How side-chain changes affect a minibinder against the ATP synthase epsilon chain

The surface this binder covers on the ATP synthase epsilon chain from Planctomycetota is mostly beta strand. It includes a hydrophobic patch of phenylalanine, leucine and valine, a short proline-threonine loop, a pair of adjacent aspartates, and some exposed glutamines and threonines. The binder is a helical miniprotein of 82 residues that starts out meeting this surface mainly with helices 1 and 4.

Target sequence: MGPLVDLREESLVAANKEFRCSIVTPTKAMLDDEEVTYASFPAWDGQHGVMSGQSSMLTRLGTGTLRLDFVEGGSRWFLLDGGFAQVQNDVLTLLTEHAQSAESITMHEAEAELAEANARVTKKDEDRERVERDQRRAMAKKLLVEHAGAHKGI

Starting binder sequence: MTEEQIEEIERLLEGSKELARLLGRPEEEIEEAVRQQKEALREHRGLTDPGELQEAFKRDYPGILPYYAHIFKMAVRQVLSR

None of these binders has been made or assayed, so every structure and outcome here is a prediction.

In the starting model, binder Leu19 and Leu22 on helix 1 rest against target Phe84. Helix 4 runs from the target's Pro26 loop to target Gln88, and along the way binder Lys73 pairs with target Asp32 and Asp33, and binder Arg77 with Asp33. Each round changes the best binder so far, which I call the baseline, and is compared with it.

Round 1. In this binder, Pro66Glu is not predicted to alter binding appreciably. Binder Pro66, at the start of helix 4, touches target Thr27 and Lys28. Glutamate also reaches target Val24 and Ala29, and its backbone hydrogen bonds to that of target Pro26. Elsewhere, binder Leu23 trades target Thr96 and Glu97 for Phe84, binder Tyr67 gains contact with target Thr25 and Thr96, and binder Arg25 leaves Pro26. The gains and losses may cancel, and the baseline keeps its proline.

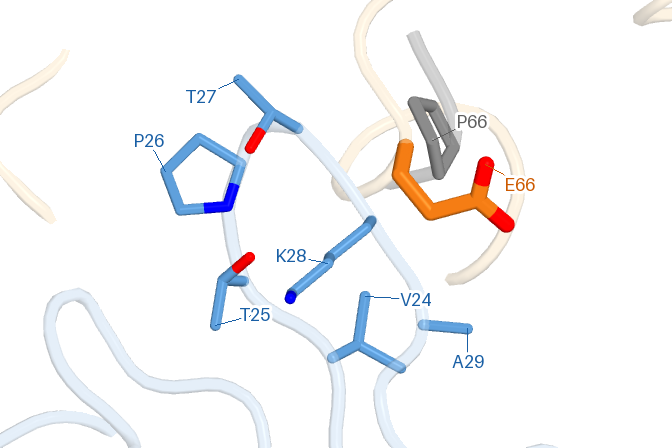
Pro66Glu, with the old side chain in gray, the new one in orange, and target Val24 through Ala29 in blue. Here and below, any dashes link polar atoms that lie close in one sampled model; the text goes by what most predictions agree on, which may be fewer bonds.

Round 2. Against the baseline, the Tyr67Gln variant wins on predicted affinity. The tyrosine on helix 4 lies against target Val24, Pro26 and Leu95. Glutamine keeps only Pro26, but now forms a backbone-to-backbone hydrogen bond with it. A plausible reading is that removing the bulky ring lets the main chain settle against the target loop. Gln67 is carried forward.

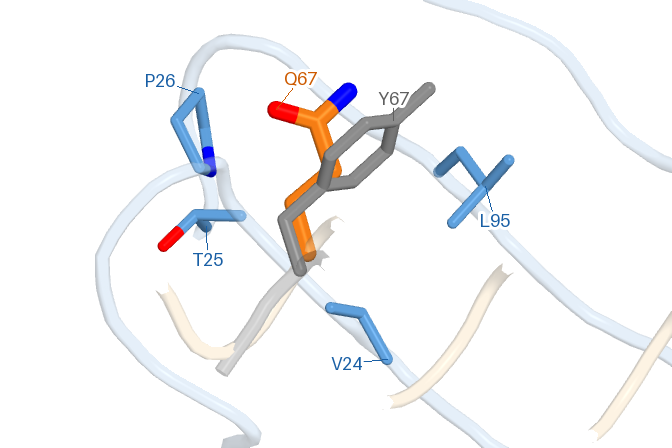
Tyr67Gln beside target Val24, Thr25, Pro26 and Leu95.

Round 3. Judged against the baseline, His70Ser + Arg77Lys confers greatly diminished binding in the model. On helix 4, binder His70 touches target Val24, while Arg77 forms a salt bridge with target Asp33 and leans on Val91, despite the like charge of target Arg20 nearby. The variant cannot be placed reliably on the target, so its contacts are unknown. Both replacements are shorter and may fall short of their partners, but this round cannot divide the blame.

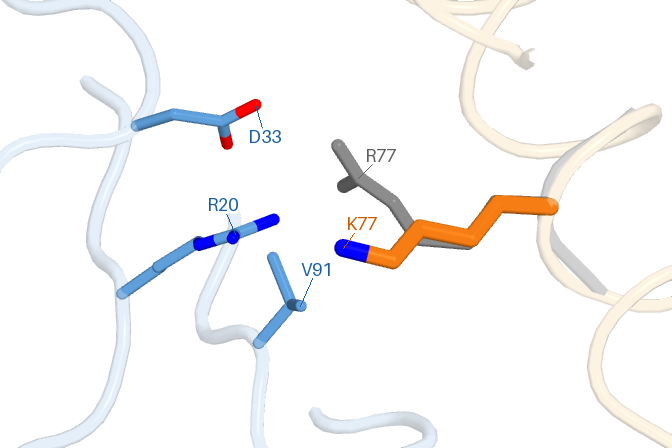
Arg77Lys, with the variant laid onto the earlier design's pose, near target Arg20, Asp33 and Val91.

Round 4. The Leu22Ile + Pro66Asn variant looks like a much worse binder than the baseline in the prediction. Binder Ile22 still meets target Phe84. Binder Asn66 keeps target Lys28 and gains a backbone hydrogen bond to Pro26, but lets go of Thr27, and binder Gln78 loses target Gln88. Beta-branched isoleucine may fit the ring less well, or asparagine may unsettle the start of helix 4. Neither change is isolated, and neither is kept.

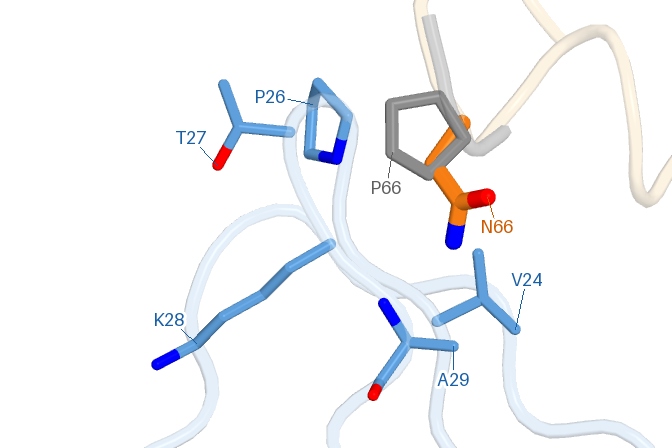
Pro66Asn with target Val24, Pro26, Thr27, Lys28 and Ala29.

Round 5. In this binder, which now carries Gln67, Pro66Glu boosts predicted binding. As before, glutamate adds target Val24, Ala29 and the backbone bond with Pro26. This time binder Gln67 also gains a hydrogen bond to the Val24 backbone, binder Leu65 meets Pro26, and binder Leu23 reaches target Gly83. The same change is neutral next to Tyr67, which suggests that these neighbouring positions seat the target loop together. Glu66 joins the baseline.

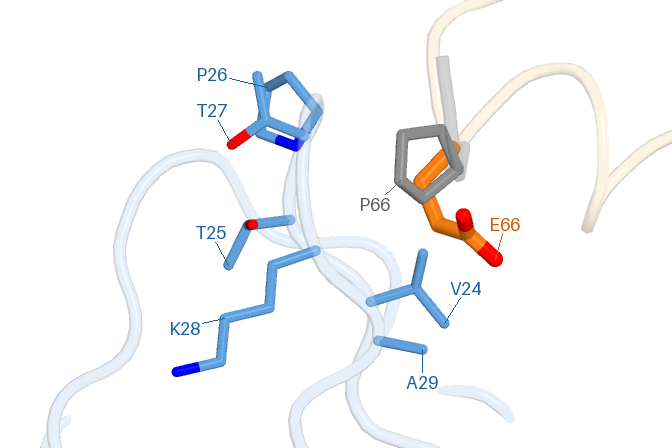
Pro66Glu alongside target Val24 through Ala29.

Round 6. Against the baseline, the Met74Glu variant loses on computed affinity. Binder Met74, midway along helix 4, covers target Thr93 and Leu95. Glutamate gives up that packing and puts a negative charge near target Asp33, while binder Gln67 loses its backbone bond with target Pro26. Repulsion and lost nonpolar contact probably both contribute, and methionine stays.

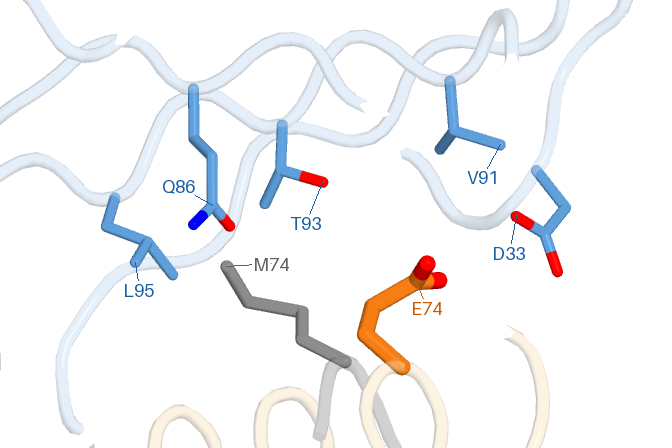
Met74Glu among target Asp33, Gln86, Val91, Thr93 and Leu95.

Round 7. Judged against the baseline, Leu19Met + Met74Ala is expected to confer sharply diminished binding. Binder Leu19 sits on target Phe84 and Leu95, whereas methionine keeps Leu95 and swaps Phe84 for Leu58 and Gln86. Binder Ala74 makes no lasting contact, and the backbone bond from binder Gln67 to target Pro26 goes again. A gap at position 74 would agree with round 6, though leaving Phe84 could matter too. Both changes are dropped.

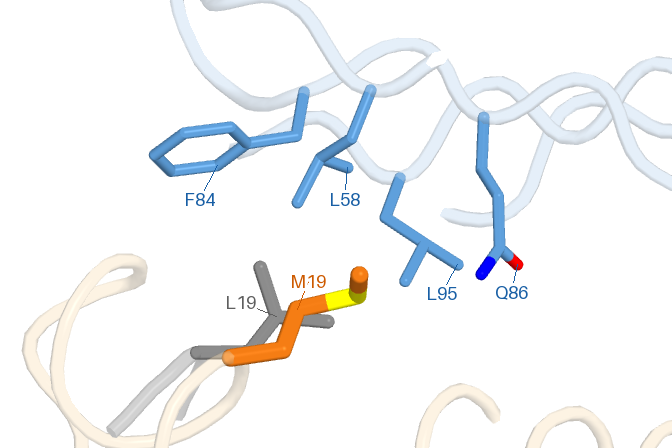
Leu19Met with target Leu58, Phe84, Gln86 and Leu95.

Round 8. The Gln54Arg + Leu80Phe variant looks like a better binder than the baseline in the model. Binder Gln54 on helix 3 has no stable partner on the target, while arginine reaches target Asp32 to form a salt bridge. Position 80 on helix 4 stays clear of the target as either leucine or phenylalanine. The salt bridge is the visible difference, but the changes arrive together, so neither can claim the gain. Both are carried forward.

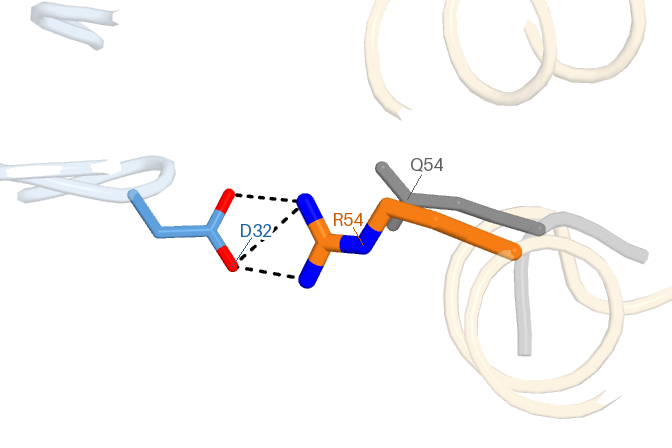
Gln54Arg and target Asp32.

Round 9. In this binder, Leu22Phe reduces predicted binding. Either side chain touches target Phe84, and the contact that disappears is elsewhere, a hydrogen bond from binder Gln78 to target Gln88. The larger, stiffer ring may nudge the binder out of position, so an aromatic on the target does not necessarily call for an aromatic partner. Leu22 stays.

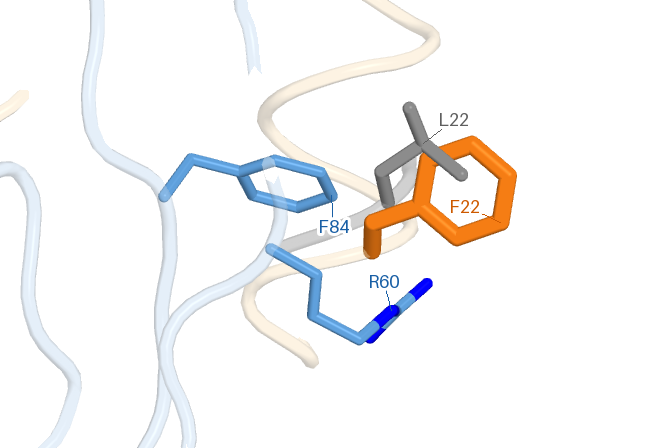
Leu22Phe near target Arg60 and Phe84.

Round 10. Against the baseline, the Arg54Leu variant roughly ties on modelled affinity. The salt bridge to target Asp32 is lost, while binder His70 picks up target Ala29 and Asp32, and binder Met74 picks up target Gln86. Either those contacts compensate or the bridge is worth little, which is further reason for caution about round 8. The baseline retains Arg54.

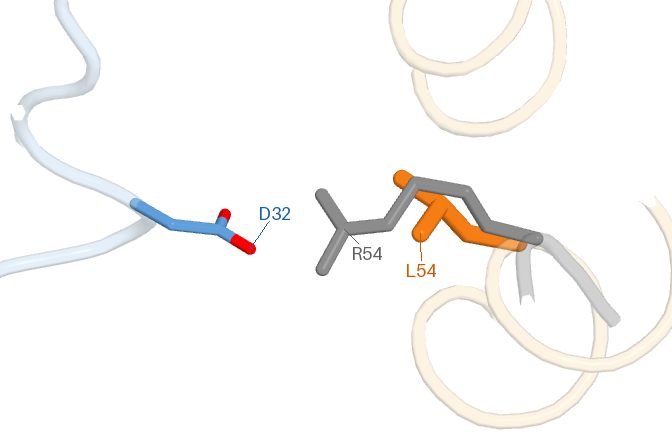
Arg54Leu and target Asp32.

Round 11. Judged against the baseline, Glu66Val confers no real change in predicted binding. Valine loses target Val24 but preserves the contacts with Thr27, Lys28 and Ala29, along with the backbone bond to Pro26. Binder position 66 therefore seems to depend more on fit against the loop than on negative charge. Glu66 remains.

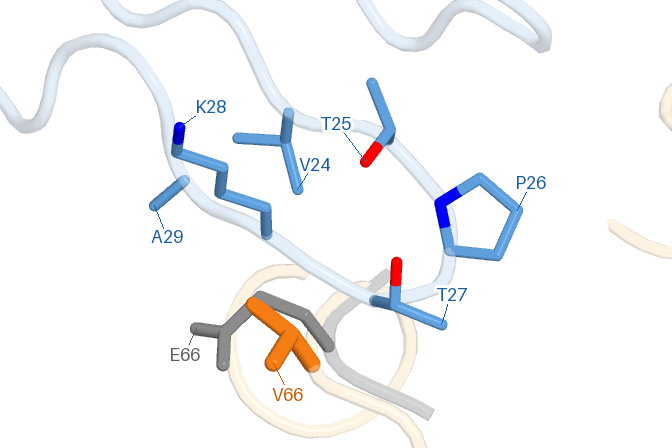
Glu66Val beside target Val24 through Ala29.

Round 12. The Leu65Asn variant looks like neither a better nor a worse binder than the baseline, as computed. This binder residue lies in the loop before helix 4 and touches target Pro26 in both forms, so it apparently need not be hydrophobic. Binder Gln67 loses its backbone bond with Pro26 at no evident cost, suggesting that this loss alone does not explain rounds 6 and 7. Leu65 is kept.

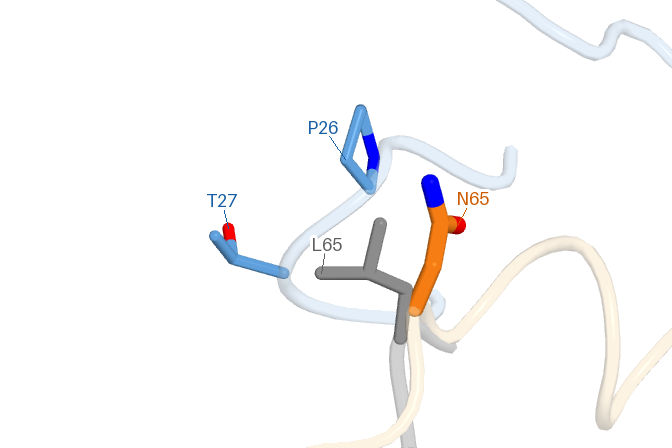
Leu65Asn next to target Pro26 and Thr27.

Round 13. In this binder, Gln78Lys is predicted to reduce binding severely. Binder Gln78, late in helix 4, hydrogen bonds to target Gln88, whereas lysine finds no consistent partner. Binder Arg77 also comes off target Val91, and binder Gln67 loses its hydrogen bonds to the backbone of target Val24 and Pro26. Losses so far apart suggest that the whole helix shifts. The change is discarded.

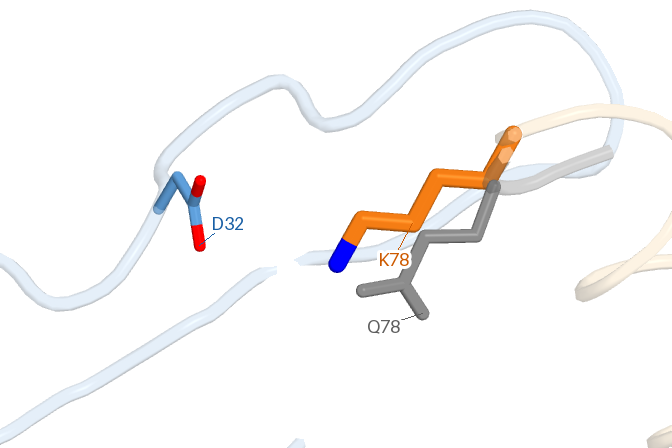
Gln78Lys, with the old binder laid onto the new pose and target Asp32 drawn.

Round 14. Against the baseline, the Arg77Val variant loses heavily on predicted affinity. Arginine supplies both a charge for target Asp33 and a long stem to lie against target Val91. Valine reaches neither, and the backbone bond between binder Gln67 and target Pro26 is lost as well. Length and positive charge probably both count here, and the result makes Arg77Lys a credible contributor in round 3. Arg77 stays.

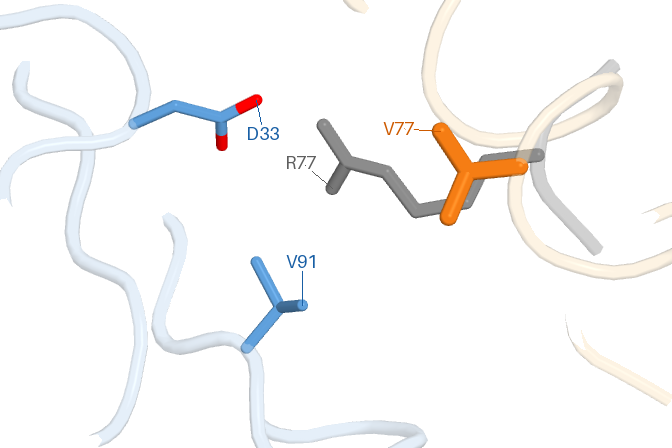
Arg77Val with target Asp33 and Val91.

Round 15. Judged against the baseline, Arg54Asn confers much weaker modelled binding. Asparagine loses the salt bridge to target Asp32, and binder Gln78 loses its hydrogen bond to target Gln88. Leucine gives up the same bridge without penalty, so that loss is not a sufficient explanation. Asparagine favors helices less than arginine, leucine or glutamine does, and may disturb helix 3. The baseline is unchanged.

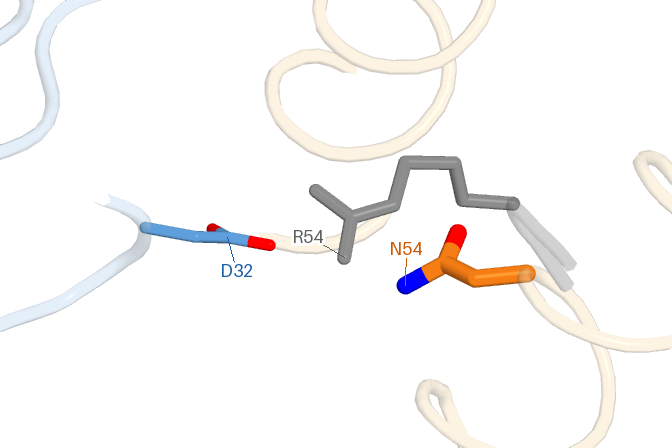
Arg54Asn and target Asp32.

Round 16. The Ile71Val + Gln78Lys variant looks like a worse binder than the baseline in the prediction. Binder position 71 on helix 4 has no persistent target contact in either design. Binder Lys78 now touches target Gln88, but without the hydrogen bond that glutamine makes. The penalty is milder than for Gln78Lys alone, so the smaller valine may help the helix accommodate lysine. Neither change is adopted.

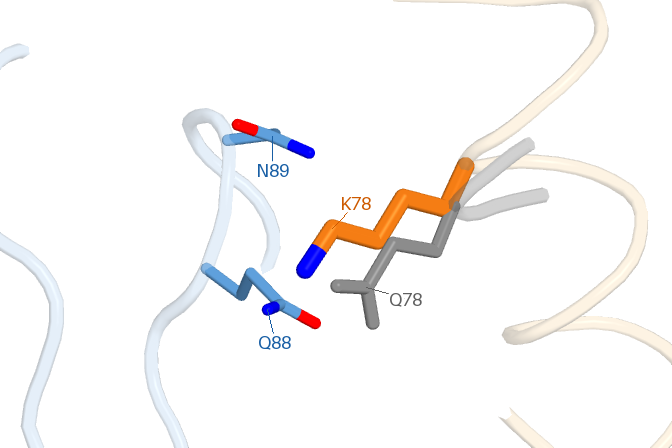
Gln78Lys near target Gln88 and Asn89.

Round 17. In this binder, Gln78Arg leaves expected binding about the same. Arginine both lies against target Gln88 and hydrogen bonds to it. Since arginine is positive too, the trouble with lysine is more likely the missing hydrogen bond than the charge. Gln78 stays.

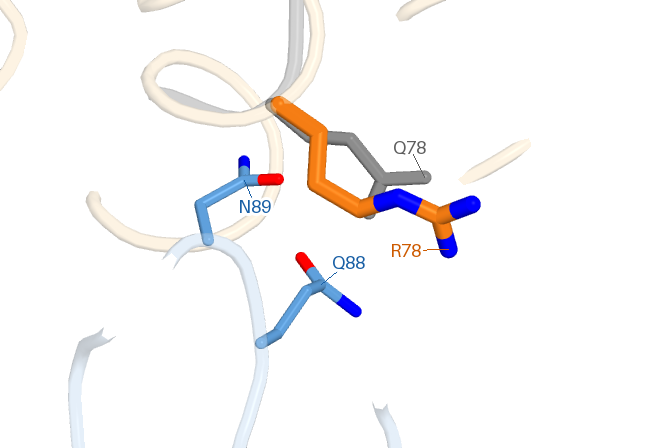
Gln78Arg near target Gln88 and Asn89.

The best design overall is the one from round 8, carrying Gln54Arg + Pro66Glu + Tyr67Gln + Leu80Phe. It is predicted to bind far better than the starting design, and its interface is modelled with confidence.

Final binder sequence: MTEEQIEEIERLLEGSKELARLLGRPEEEIEEAVRQQKEALREHRGLTDPGELREAFKRDYPGILEQYAHIFKMAVRQVFSR

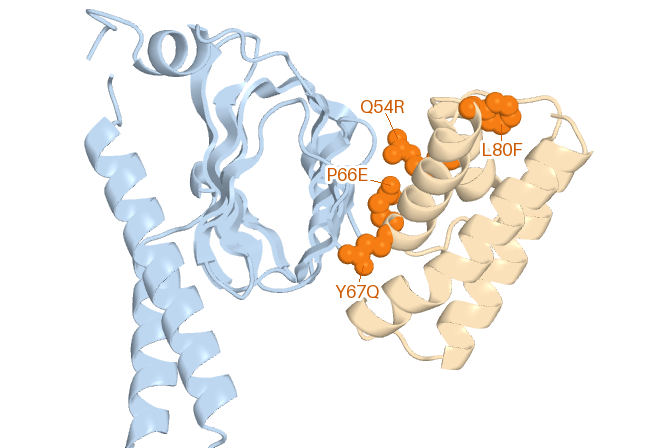
The whole final complex, with the target in pale blue, the binder in pale orange, and side chains that differ from the start as orange spheres.

The predictions favor a binder whose helix 4 is held at both ends. At the target's Val24 to Ala29 stretch, they prefer glutamine to tyrosine at binder position 67, paired with glutamate or valine at 66, an arrangement that allows hydrogen bonds to the target backbone. At the other end they favor binder Arg77 against target Asp33 and Val91, and glutamine or arginine at 78 to hydrogen bond with target Gln88. In between, binder Met74 offers a long nonpolar side chain to target Thr93. Binder His70 meets target Val24 and Lys73 pairs with the target aspartates, though neither is varied alone.

On helix 1, the favored design keeps Leu19, Leu22 and Leu23 around target Phe84. There is more freedom at binder position 54, which accepts arginine or leucine, and at 65, which accepts leucine or asparagine. The predictions argue against phenylalanine at 22, asparagine at 54, glutamate at 74, valine at 77 and lysine at 78.